The target was a DUF2116 family Zn-ribbon domain-containing protein from Bacteroidota, possibly one domain of it.

Target sequence: MEKKTCLNCGAPVQGRADKKFCDDQCRNNYNYKQYADNSNFMRRINHRLKKNRNILESLIPSGEDMTKTPKDRLMREGFDFVYFTHTYETKKGAVYHFCYDYGYLALEGDWYLIVKRKES

Starting nanobody, numbered sequentially: QVQLVESGGGLVQPGGSLRLSCAASGITFDIYLVGWYRQAPGKQRELVARSPDDEFTFYADSVKGRFTISRDNDKSTVYLQMNSLKPEDTAVYYCNIDYFDRSSNTYKDSWGQGTQVTVSS

Backbone model:
């Protein structure tokens, strides 16, 4: 006796081997949950990216477009180095990491250069 | 110890050009940030240009499109090309270099003595 269960509610499902849901209501609910879970995941990632961007912005003095800061200062602000949107490599090989419009570049001695991207 | 000497200032007519130089001694190739600042009489010193490298530069709005910062690491020299000069560009210009001091594990500033630029007819 083959025992298969509904992917949505876990109840026994009878019928063809490719039947995955008890009915259309269970299938629709399952599909809704999957979209909601994906949206929550992306929202959490974007929240971390936005937090990083806001930390970088907060470190640049008003009226300035860059600053230097030690890594420990970034860590104390809660900066998460895992989350960045993209990189930019200069012709001389320096690699900036960006959280949207703000970037950081590792310097000697566990320091970082923080920059604001120029508008076009 | 790091020492900076500016040169290339002088008197020029409006619309003219000057090239400032800043010769550095006591440093290695690994100068991370170079900058030019200026101070007019009775005013606070202001940023003109700053660059960690030739590709990623920042300019004050008042000089964008007219001034260009550059460097020649082989000569340990920083430059400021100033074109289309205006009377409001009259100031003492200072170069600034940030460098990493391995003995203290910190970044330190070095400043030059300044060079006078005067733009008048």
């Amino acid at each position: 006796m083959e025992k298969k269960t509904c992917l949505n509610c876990g109840a026994p499902v009878q019928g063809r081997a490719d039947k995955k849901f008890c009915d259309d209501q269970c299938r629709n609910n399952y599909n809704y949950k999957q979209y909601a879970d994906n949206s929550n995941f992306m929202r959490r990632i974007n929240h971390r990216l936005k937090k990083n961007r806001n930390i970088l912005e907060s470190l640049i003095p008003s009226g300035e477009d860059m600053t230097k800061t030690p890594k420990d200062r970034l860590m104390r602000e809660g900066f998460d180095f895992v989350y960045f949107t993209h990189t930019y490599e200069t012709k001389k090989g320096a690699v900036y990491h960006f959280c949207y419009d703000y970037g950081y570049l590792a310097l000697e001695g566990d320091w970082y250069l923080i920059v604001k991207r120029k508008e076009s | 110890q790091v020492q900076l000497v500016e040169s290339g200032g002088g008197l020029v007519q409006p619309g003219g050009s000057l090239r400032l130089s800043c010769a550095a001694s006591g440093i290695t190739f690994d100068i991370y940030l170079v900058g030019w600042y200026r101070q007019a009489p009775g005013k606070q010193r202001e940023l003109v240009a700053r660059s960690p490298d030739d590709e990623f530069t920042f300019y004050a709005d008042s000089v964008k499109g007219r001034f260009t910062i550059s460097r020649d690491n082989d000569k340990s020299t920083v430059y400021l090309q100033m074109n289309s000069l205006k009377p409001e560009d009259t100031a003492v210009y200072y170069c600034n270099i940030d460098y990493f001091d391995r003995s203290s594990n910190t970044y330190k500033d070095s400043w030059g003595q300044g060079t006078q630029v005067t733009v008048s007819s």

Nothing was tested in the laboratory; all structures and effects on binding were computational predictions.

The first variant combined D98N/F100V/R102K in the nanobody's CDR3. D98 and R102 had formed salt bridges with target K68 and E108, respectively, and F100 had rested against target E108 and G109. Predicted affinity fell. The variant could not be placed reliably on the target; losing a charge pair or the aromatic ring may have contributed.

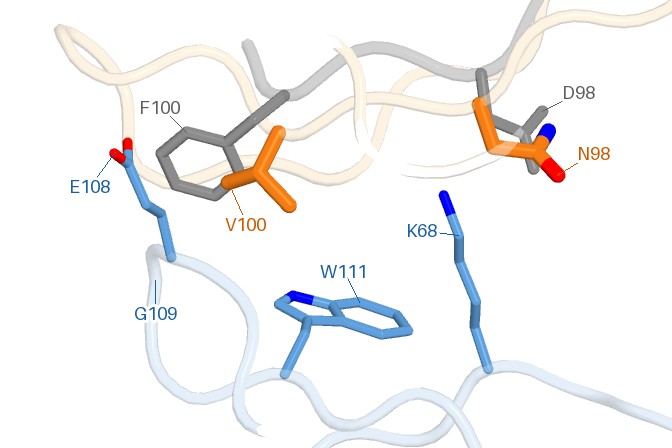
F100V and D98N near target K68, E108 and G109, with old side chains in gray, new ones in orange and target residues in blue. Each close-up shows one of several predicted models, with close polar atoms joined by dashes; only those that persist from model to model count as bonds in the text.

D53H/D98Q replaced a CDR2 aspartate that grazed target T90 and Y96, along with the partner of target K68. Predicted affinity was essentially unchanged. H53 lay against target T90, A94 and Y96 and hydrogen-bonded to Y96, while Q98 held target K68 through a hydrogen bond. The added contacts may have offset the missing salt bridge.

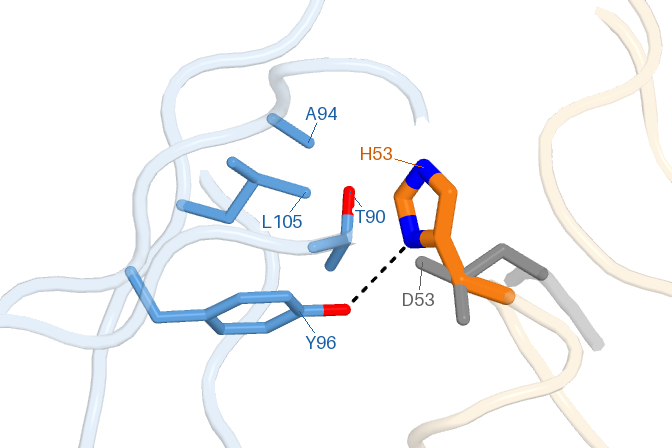
D53H beside target T90, A94 and Y96.

In Y32I/E55D, the CDR1 tyrosine had only brushed target L107, whereas E55 in CDR2 had hydrogen-bonded to target Y88 and the K91 backbone and leaned on T90 and K91. Predicted affinity rose, and this variant became the parent sequence. The contacts did not explain the gain: I32 had no consistent partner, D55 only skimmed the same target residues, and binder D54 lost its salt bridge to target K92.

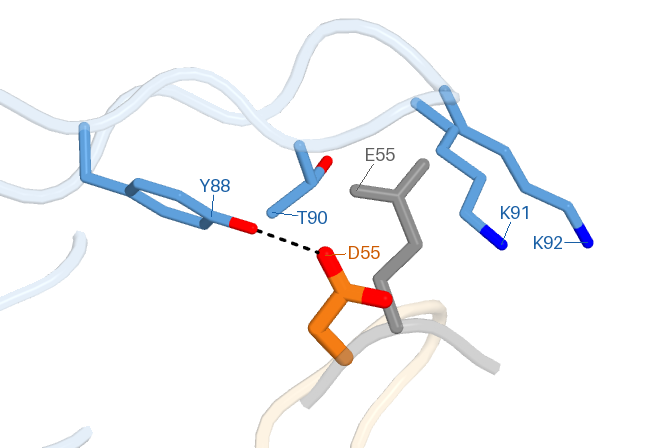
E55D beside target Y88, T90 and K91.

F100V was then made alone, replacing the CDR3 ring that lay on target E108 and G109. Predicted affinity fell sharply. No reliable binding mode emerged. A short, branched valine probably could not cover the same surface or support the loop as the ring had.

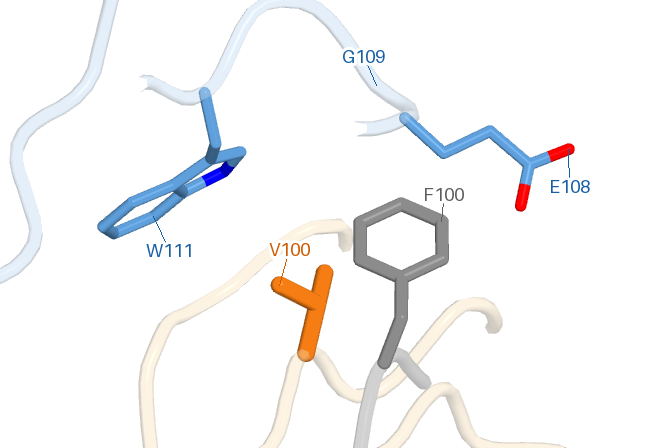
F100V near target E108, G109 and W111.

P52D/D54L altered CDR2, where P52 sat against target M66 and L113, and D54 hydrogen-bonded to target T90 and touched K92. A large fall in predicted affinity followed, and the complex could not be modelled with confidence. The pair likely put a charge against a hydrophobic patch while removing a polar contact, although neither mutation was tested alone.

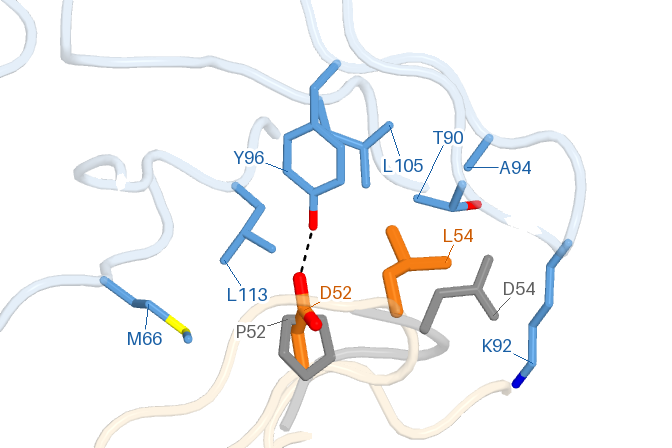
P52D and D54L among target M66, L113, T90 and K92.

N105Y/Y107N exchanged two CDR3 side chains. The backbone of N105 had hydrogen-bonded to target W111, and Y107 had nestled against target K68, L107 and W111. Predicted affinity held roughly steady. Y105 made only glancing contact with target G109, but N107 still touched target W111 and hydrogen-bonded to K68, which may have compensated for the lost ring.

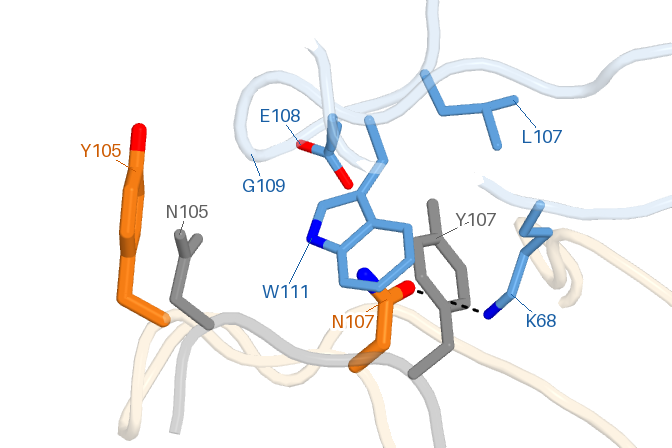
N105Y and Y107N near target K68, G109 and W111.

L33W/F56A/Y107R spanned all three loops. L33 had contacted target M66, F56 the aromatic cluster of target Y88, Y96 and F98, and Y107 target K68, L107 and W111. Predicted affinity fell steeply, leaving the binding geometry uncertain. Crowding at target M66, loss of aromatic packing and a positive charge beside target K68 were all plausible causes.

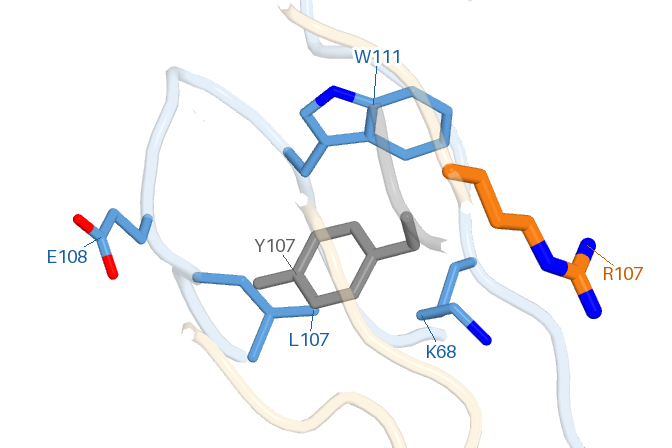
Y107R, overlaid on the parent sequence's pose, near target K68, L107 and W111.

D54N/F100T changed the aspartate that engaged target T90 and K92 and the phenylalanine on target E108 and G109. The fall in predicted affinity was large, and no dependable pose was found. Threonine is shaped like valine, so position 100 could have accounted for the result, leaving the effect of D54N unknown.

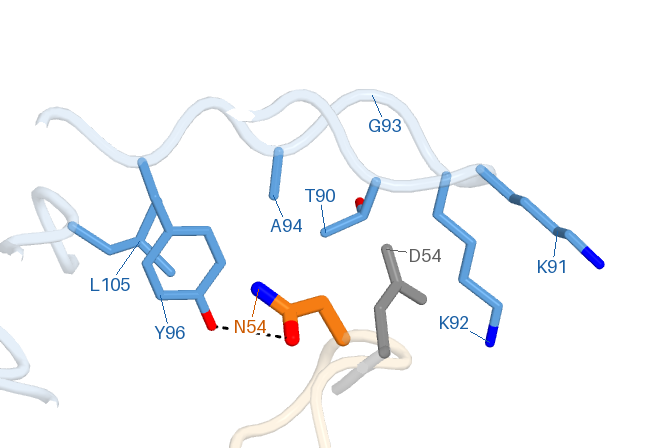
D54N near target T90, K91 and K92.

Of the residues mutated in L33I/V34A/D109N, only L33 in CDR1 had a steady partner, target M66; V34 in CDR1 and D109 in CDR3 had none. Predicted affinity rose, making this the new parent sequence. I33 reached target L113 as well as M66, while A34 and N109 still made no lasting contact. Binder R50 gained a hydrogen bond to the target M66 backbone, and binder F100 moved off target G109. A better hydrophobic fit may have helped, but indirect effects of the other two mutations could not be excluded.

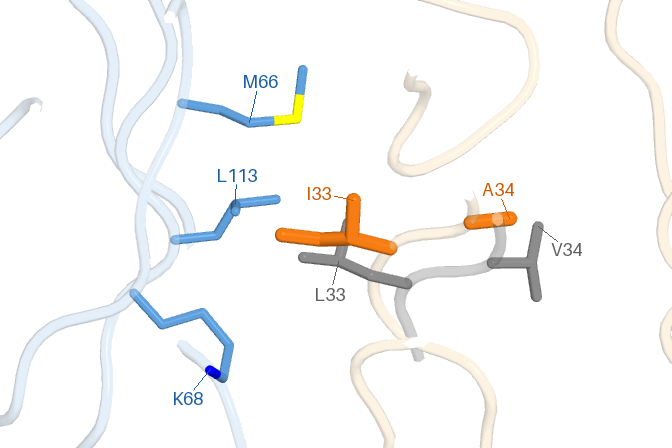
L33I and V34A near target M66, K68 and L113.

I32L/R102Q/Y107A came next. In the parent sequence, I32 touched target L107, R102 paired with target E108, and Y107 lay across target K68, L107, E108 and W111, with a hydrogen bond to the E108 backbone. Predicted affinity fell markedly. The variant had no well-defined placement, perhaps because it gave up two holds on target E108 at once and alanine offered neither broad packing nor a polar group.

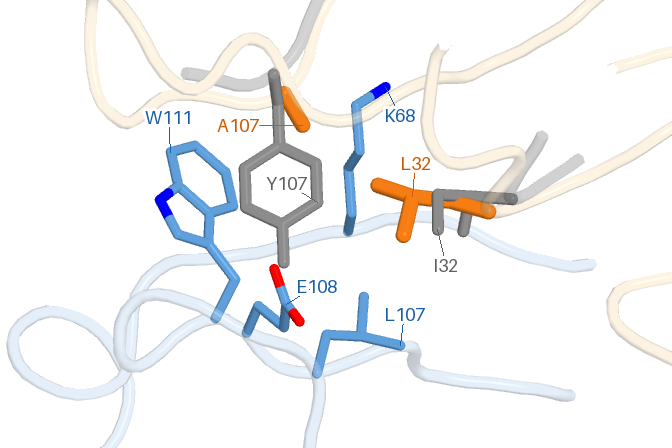
Y107A and I32L near target K68, L107, E108 and W111.

I32L/F58Y/F100Y made conservative changes to residues resting on target L107, D65 and E108, respectively. Predicted affinity fell. L32 and Y100 kept their partners, and Y58 extended to target M66, K116 and K118, hydrogen-bonding to the K116 backbone. Binder D53 gained a hydrogen bond to target Y96, but binder I33 lost target L113. That hydrophobic contact may have mattered more than the additions, though the contacts gave no clear explanation.

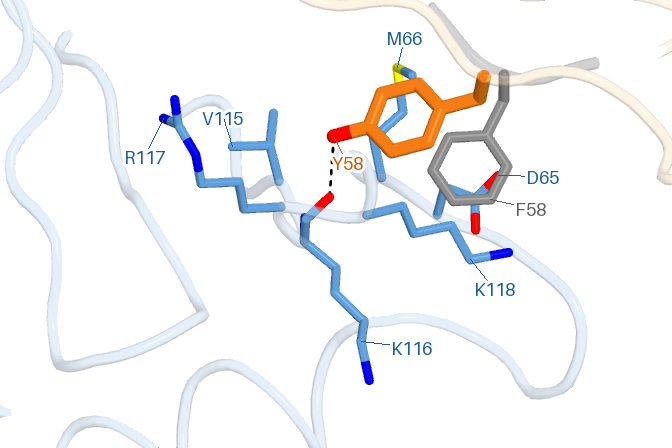
F58Y beside target D65, M66, K116 and K118.

D53K/F58D/Y107F changed the aspartate grazing target T90 and Y96, the ring on target D65, and the tyrosine bonded to the target E108 backbone. Predicted affinity fell substantially. K53 touched target L105 and made a backbone hydrogen bond to Y96. D58 formed a salt bridge with target K118 but sat close to the like-charged D65, and F107 kept most of its packing but lost target E108. Binder P52 gained target V115, while binder R50 lost its bond to target M66 and binder D55 left target T90. Repulsion and the lost hydrogen bonds probably outweighed the gains.

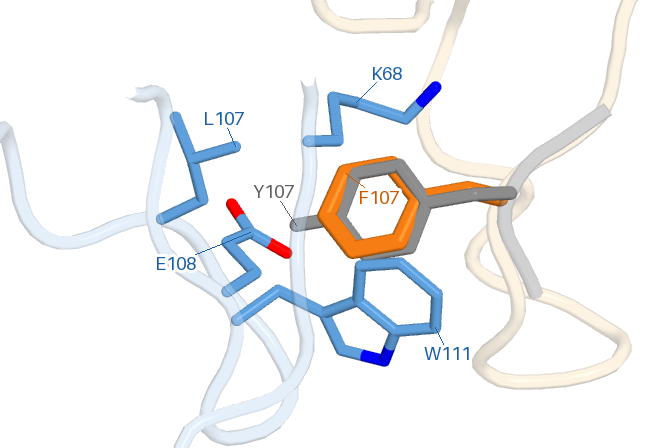
Y107F near target K68, L107, E108 and W111.

F58V alone replaced the CDR2 ring that rested on target D65. Predicted affinity rose, and the mutation was carried into the parent sequence. V58 still touched target D65, while binder D54 gained packing and a hydrogen bond with target T90, plus a bond to the K91 backbone. A smaller, uncharged side chain may have let the loop settle more favorably.

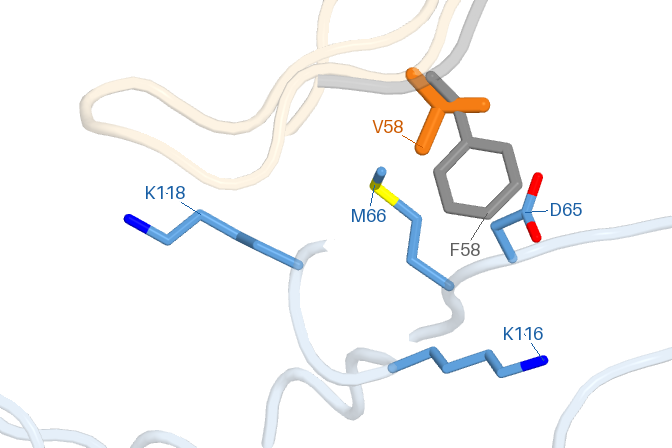
F58V near target D65, M66, K116 and K118.

D54E/F56W/F100Y enlarged three side chains. D54 had hydrogen-bonded to target T90 and the K91 and K92 backbone, F56 had contacted target Y88, Y96, F98, V115 and K118, and F100 had touched target E108. Predicted affinity fell sharply. W56 added target R117 and Y100 stayed on target E108, but E54 had no stable partner. Binder D53 traded a salt bridge with target K92 for a hydrogen bond to Y96, and binder I33 and D55 lost target K68 and K118, respectively. Glutamate may have been too long for the aspartate's hydrogen-bond network.

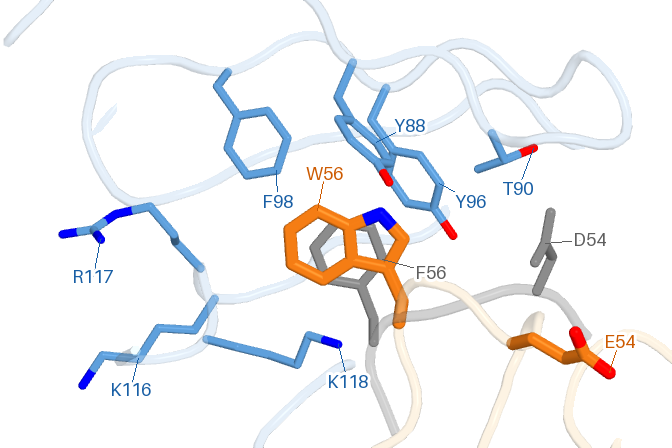
D54E and F56W near target Y88, T90, Y96 and F98.

D54E/D98Y changed the aspartate bonded to the target T90–K92 segment and the one paired with target K68. The result was a large fall in predicted affinity, with no trustworthy model of the complex. This was consistent with a poor fit for glutamate at position 54, although a bulky, neutral tyrosine facing target K68 could also have been responsible.

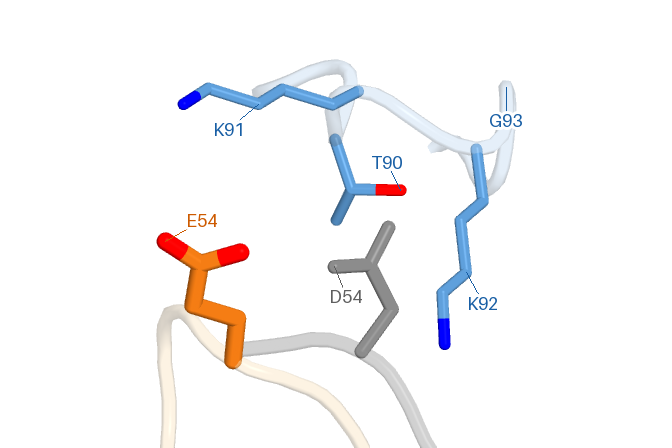
D54E beside target T90, K91 and K92.

The best design carried Y32I/L33I/V34A/E55D/F58V/D109N. Its predicted affinity was far above that of the starting nanobody, and its interface was modelled with moderate confidence.

Final sequence: QVQLVESGGGLVQPGGSLRLSCAASGITFDIIIAGWYRQAPGKQRELVARSPDDDFTVYADSVKGRFTISRDNDKSTVYLQMNSLKPEDTAVYYCNIDYFDRSSNTYKNSWGQGTQVTVSS

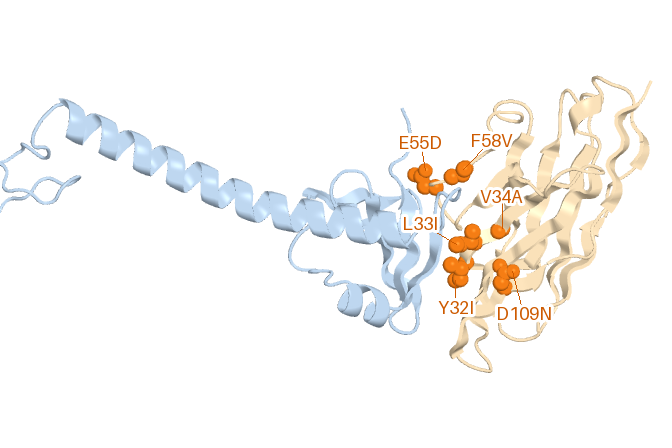
The final complex, with the target in pale blue, the nanobody in pale orange and side chains that differ from the start as orange spheres.

Overall, the predictions favored hydrophobic packing on the target's strands, bordered by matched polar contacts. Binder I33 and P52 covered target M66 and L113, binder F56 met target Y88, Y96 and F98, and binder I32 and Y107 lay on target L107, with Y107 also reaching W111. Short acidic side chains at binder positions 53–55 suited target Y88, T90–K92 and K118, while binder R50, D98 and R102 paired with target E64, K68 and E108. Polar amides at binder positions 98 and 107 were tolerated in the combinations tried.

The clearest single-position preferences were for valine over phenylalanine at binder position 58 and phenylalanine over valine at 100. On the weaker evidence of combined mutations, the predictions argued against lengthening binder D54, greatly resizing binder F56, putting charge against the hydrophobic patch, or placing like charges beside target D65 or K68.